The target is a bacterial DUF2188 domain-containing protein, with the sequence: MARRGVYHITPNSGGGWDVKKEGNQRASGHFDRKSDAISRGKGLAKNQPLGQIKIHGQDGKIQTEHTYKKDPYPPKG

The starting design is a 74-residue minibinder: NFLERYGFNPTAGELKRMLKENPEELMRRLKAAGATSKKDADEMTDAFISIMGKAGEPVDPVVDFASAYAKEIS

This is the structural model for those sequences.
């Protein structure tokens, strides 16, 4: 079973930015600043075995996406 | 759009260099251009992410810069 943890950074109609996991109805977090929302989404995605963030612009369209894959055998040094 | 409004339209390479080598100068230039509201900071973040993302560059330096700039103008 392939599981990809996808987090969207989307503008909120009431202001600010939401971090929302794909497939969830409720946002994982809400932030006034886009940079803070992106940092949170990145942290959440990096905790997934295969995580991704999708960053939306103010118009709601995806600007860019980044995939974070945990190395199952990271170098110690 | 932010880039046109403030006359600031770097290439991805130029932006990467500014963020790495002298982010304080970039902050000073943005402040001098009048980009000092919370909305300006978000629009800056949108624009810089678009530049770096389209070029396949990491956006982490943009996020770090945007966090520092938000503190600078608060």
């Amino acid at each position: 079973m392939a599981r990809r943890g996808v987090y969207h950074i989307t503008p909120n109609s009431g202001g600010g930015w939401d971090v929302k996991k794909e497939g969830n109805q409720r946002a994982s977090g809400h932030f006034d600043r886009k940079s803070d929302a992106i940092s949170r989404g990145k942290g959440l995605a990096k905790n997934q075995p295969l995580g991704q963030i999708k960053i939306h612009g103010q118009d709601g369209k995806i600007q860019t996406e980044h995939t974070y894959k945990k190395d199952p055998y990271p170098p110690k040094g | 759009n932010f880039l046109e409004r403030y006359g600031f339209n770097p290439t991805a390479g130029e932006l990467k260099r500014m963020l790495k080598e002298n982010p304080e100068e970039l902050m000073r230039r943005l402040k001098a251009a009048g980009a000092t509201s919370k909305k300006d900071a978000d629009e800056m973040t949108d624009a810089f992410i678009s530049i770096m993302g389209k070029a396949g560059e990491p956006v982490d330096p943009v996020v770090d810069f945007a966090s520092a700039y938000a503190k600078e103008i608060s």

The site includes a target helix bearing K34, S35, D36, I38, S39 and K42, preceded by the loop residues D32 and R33. It extends over strand residues such as W17, I55, Q63 and T64, and a loop with G57 and Q58.

From the binder's helix 4, K38 and D46 form salt bridges with target D32 and K34 respectively, D42 hydrogen-bonds to W17, T45 rests against K34, and I49 against I55. From helix 5, D60 pairs with target K42, V63 lies against S35 and I38, and A70 meets R33. All structures and effects here come from a prediction model's assessment of the interface, not from measurement.

What does V63L, in the binder's helix 5, do to the starting design? Predicted affinity falls sharply. Valine fits against target S35 and I38, whereas with leucine the binder cannot be placed reliably. The longer side chain may not fit here, though there are no new contacts to confirm this. The starting design remains the running best.

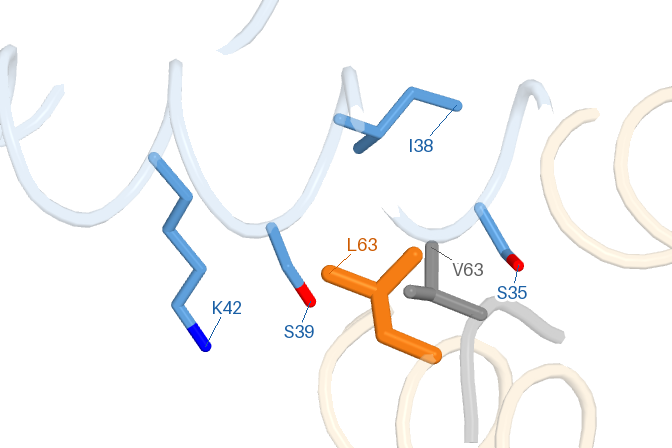
V63L near target S35, I38, S39 and K42, with the old side chain gray, the new one orange and target residues blue. These views use one predicted model apiece and draw its polar contacts as dashes; the text counts only contacts that most of the models share.

How does F8M, in a binder loop, compare? Predicted affinity increases, and this candidate becomes the running best. Neither phenylalanine nor methionine keeps a consistent contact with the target, so the contacts do not explain the gain.

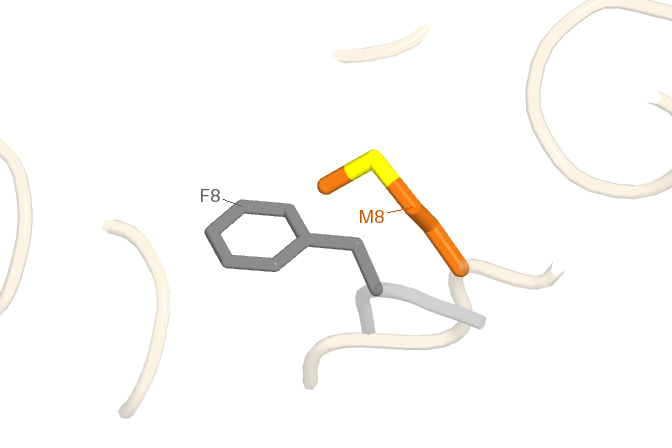
F8M, with no target residue close enough to draw.

What follows from adding E43R in helix 4? Predicted binding is stronger, and the mutation is carried forward. Neither residue engages the target steadily, but nearby binder D46 gains a contact with target G57 and a hydrogen bond to Q63, while binder T45 leaves target K34. The charge reversal may act indirectly, by adjusting how the helix sits.

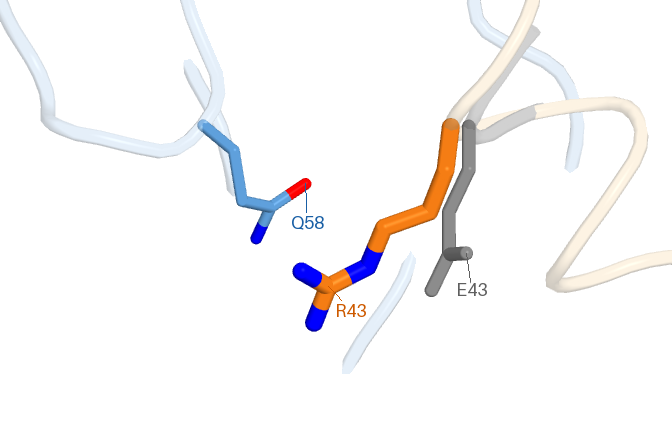
E43R beside target Q58.

How does the binder fare with D42Q, also in helix 4? Predicted affinity is much lower, so D42 stays. Aspartate lies against target W17 and hydrogen-bonds to both W17 and the K34 backbone. Glutamine keeps the backbone bond but trades W17 for contact with R33, suggesting that a longer, neutral side chain cannot serve both original partners.

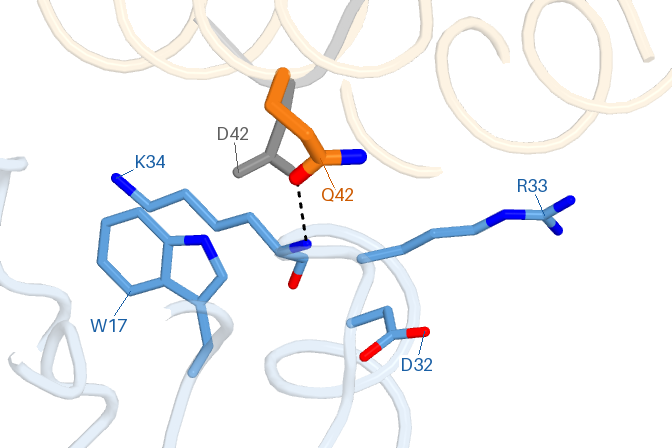
D42Q among target W17, D32, R33 and K34.

What is the effect of I49L, further along helix 4? Predicted binding is far weaker, and the candidate is dropped. In the running best, isoleucine rests on target K34 and Q63. Leucine meets I55 and T64 instead, and the binder shifts: its D42 loses packing against target W17, and its D46 loses the G57 contact and a bond to the Q58 backbone. New contacts elsewhere apparently do not compensate, so side-chain branching seems to matter even at equal size.

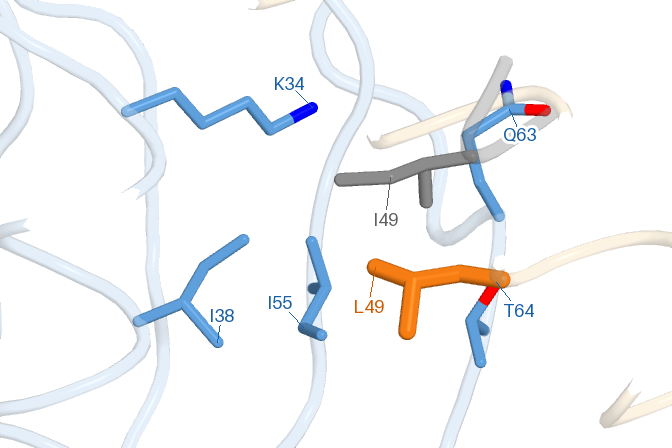
I49L with target K34, I38, I55, Q63 and T64.

What happens with G53A in the same helix? Predicted affinity decreases greatly, so glycine is retained. Both residues only graze target Q63 and T64, and binder K38 even regains its salt bridge to target D32, which the running best lacks. The added methyl group might hinder close approach, but the contacts show no clear cause.

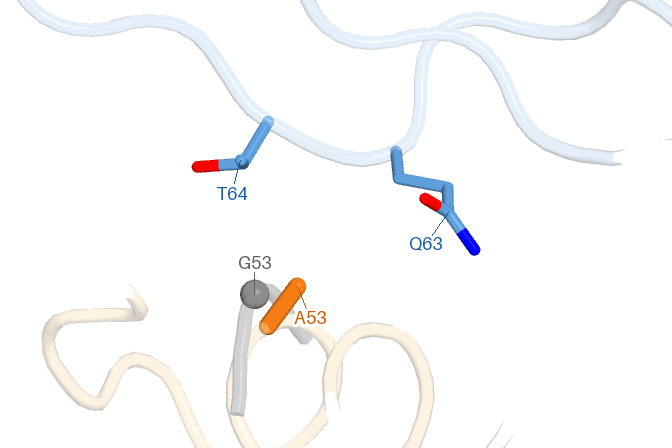
G53A next to target Q63 and T64.

Where does L19M, in helix 2, leave the design? This candidate is far inferior by the score and is set aside. Neither residue has a lasting target contact. An effect on the binder's own fold is possible, but the interface offers no explanation.

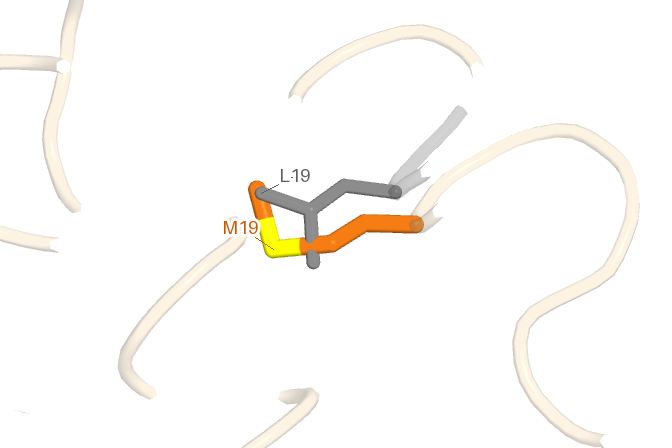
L19M, with no target residue within drawing range.

What does I49W do in helix 4? Predicted affinity falls steeply. Isoleucine's fit against target K34 and Q63 gives way to a complex with no dependable arrangement. The indole ring is plausibly too bulky, and I49 stays.

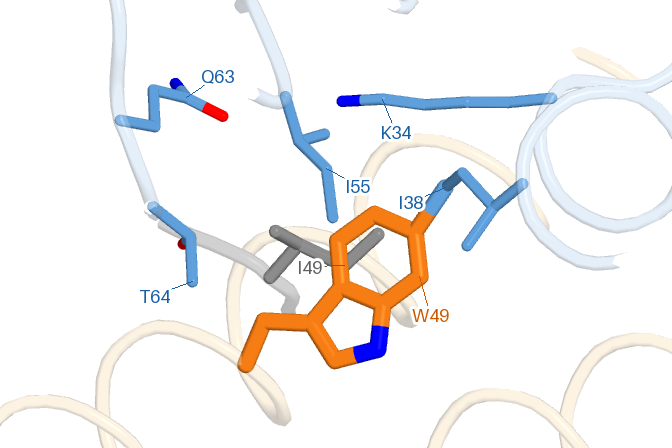
I49W alongside target K34, I38, I55, Q63 and T64.

And what about I49A? Predicted binding is again much weaker, and the mutation is discarded. The binder's placement is uncertain here too, perhaps because alanine is too short to reach target K34 and Q63. Together, the smaller, larger and differently branched replacements suggest a need for isoleucine's particular shape.

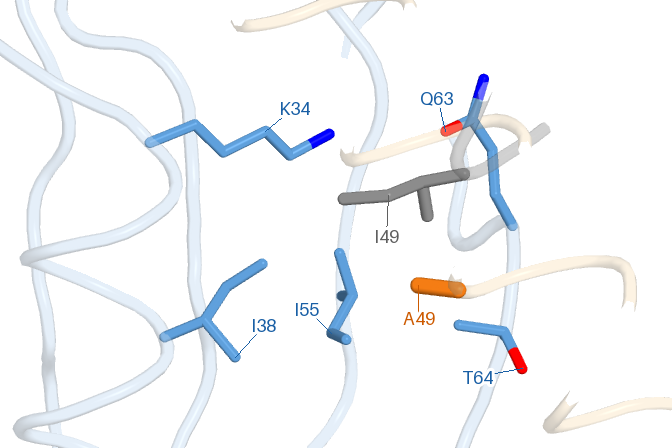
I49A amid target K34, I38, I55, Q63 and T64.

How does S67K, in helix 5, affect the design? Predicted affinity rises, giving a new running best. Serine only brushes target S35, while lysine lies against it and hydrogen-bonds to S39. The salt bridge from binder K38 to target D32 also returns. Lysine's reach probably helps, and its positive charge may suit the neighborhood of target D36.

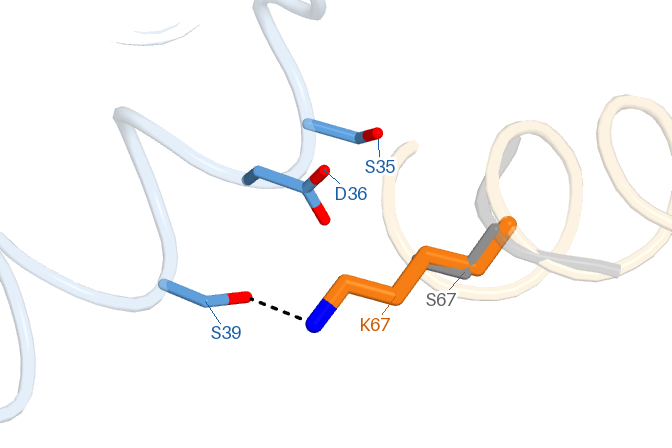
S67K facing target S35, D36 and S39.

What comes of S50L in helix 4? Predicted affinity is lower, so serine remains. Leucine turns a glancing contact with target Q63 into fuller packing, but neighboring binder I49 moves from target K34 to I38. That disturbance may cost more than the added contact provides.

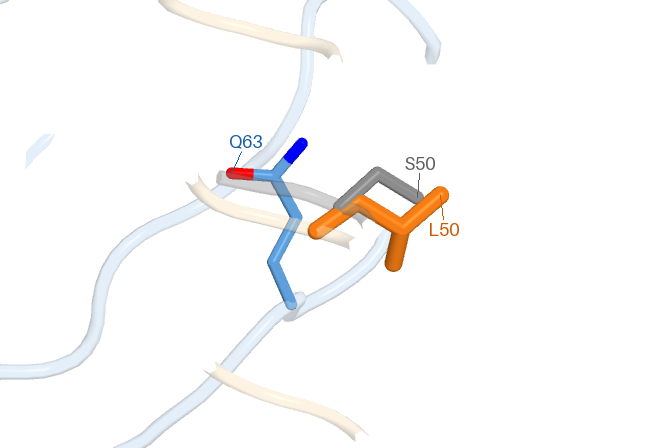
S50L beside target Q63.

How does K67Q compare with the running best? Predicted affinity is essentially unchanged, and lysine is kept. Glutamine preserves the contact with target S35 and the hydrogen bond to S39, and adds one to D36. A long hydrogen-bond donor therefore seems sufficient, even without a positive charge.

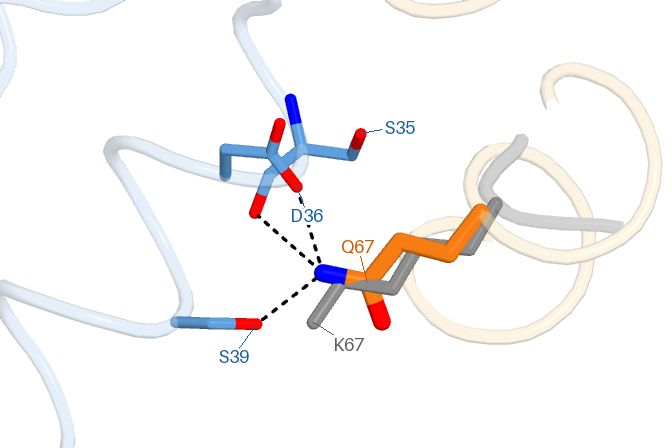
K67Q with target S35, D36 and S39.

What does K67E do at the same position? Predicted affinity decreases, and K67 stays. Glutamate loses the contacts with target S35 and S39 and brings a negative charge close to D36, while binder K38 loses its salt bridge. Since the similarly sized glutamine is tolerated, repulsion and the lack of a side-chain donor are likely causes.

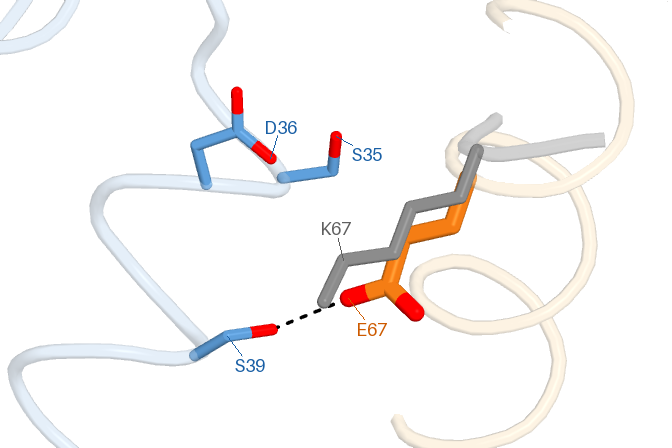
K67E near target S35, D36 and S39.

What is the result of A70Y in helix 5? Predicted binding is about the same, so the running best stands. Both residues rest against target R33. Elsewhere, binder S50 gains contact with target Q63, and binder K38 loses its salt bridge to target D32. There appears to be room for the ring, but no net benefit from it.

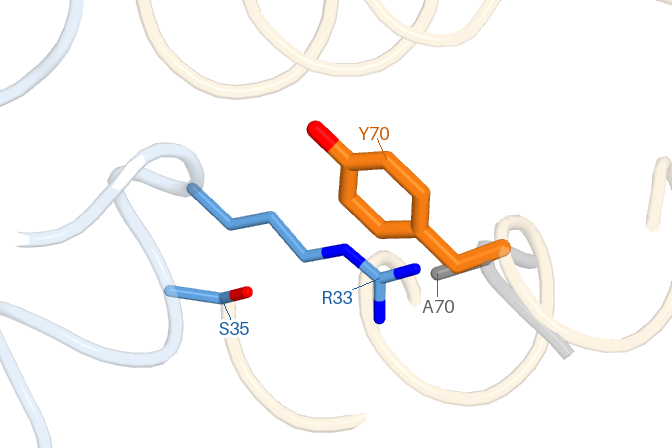
A70Y next to target R33 and S35.

How does the design respond to D42N in helix 4? Predicted binding is weaker, and aspartate is retained. Asparagine hydrogen-bonds to the backbone of target D32 and K34 but, like glutamine, gives up W17. Both amides thus point to the value of a carboxylate, a good acceptor for the tryptophan's ring NH.

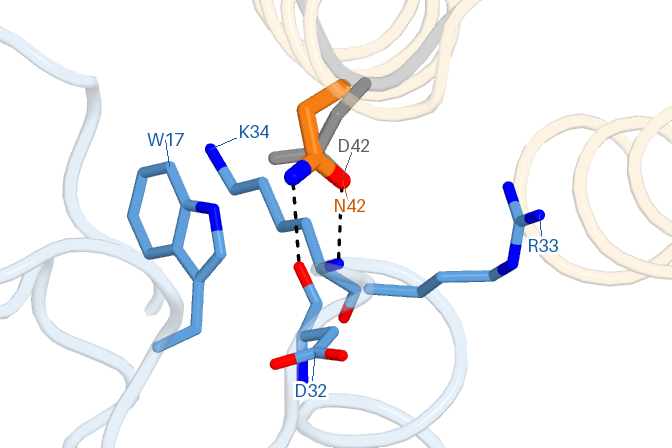
D42N among target W17, D32, R33 and K34.

What does D46E do, one helical turn along? Predicted affinity is far lower, and the candidate is not kept. Glutamate preserves the salt bridge to target K34, the contacts with Q58 and its own backbone's bond to Q63. It gains contact with W17 but loses G57 and the other hydrogen bond to Q63. With charge unchanged, the extra methylene probably spoils a closely fitted polar network.

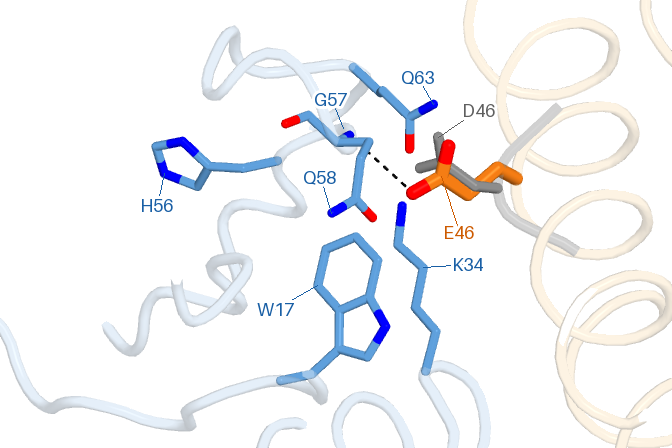
D46E with target W17, K34, H56, G57, Q58 and Q63.

The best design overall carries F8M/E43R/S67K, with a confidently modelled interface and much higher predicted affinity than the start: NFLERYGMNPTAGELKRMLKENPEELMRRLKAAGATSKKDADRMTDAFISIMGKAGEPVDPVVDFAKAYAKEIS

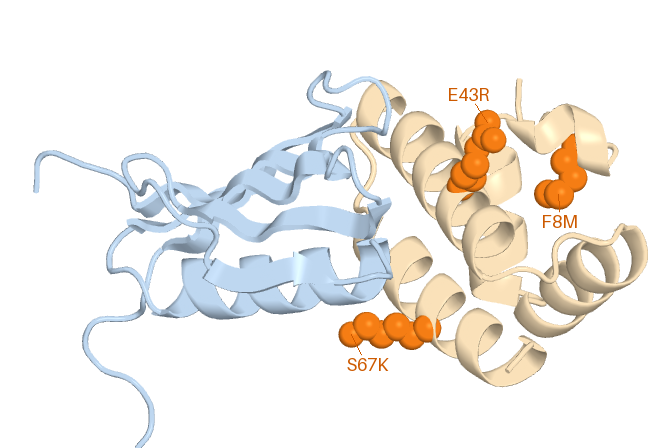
The final complex, with the target pale blue, the binder pale orange and the side chains that differ from the start as orange spheres.

Against this target, the predictions favor a binder whose helix 4 presents two short carboxylates: D42 for target W17 and the K34 backbone, and D46 for target K34, G57, Q58 and Q63. They also favor β-branched hydrophobic residues, with binder I49 against target K34 and Q63, and binder V63 against target S35 and I38. Binder position 67 suits a long donor, lysine or glutamine, that reaches target S39, while position 70 accepts alanine or tyrosine. Binder K38 and D60 add salt bridges to target D32 and K42, although neither is tested by mutation. Binder M8, L19 and R43 are preferred without steady target contacts.

The predictions disfavor lengthening either interface aspartate in helix 4, neutralizing D42, reshaping I49, enlarging S50, G53 or V63 in the ways tried, and placing a negative charge beside target D36.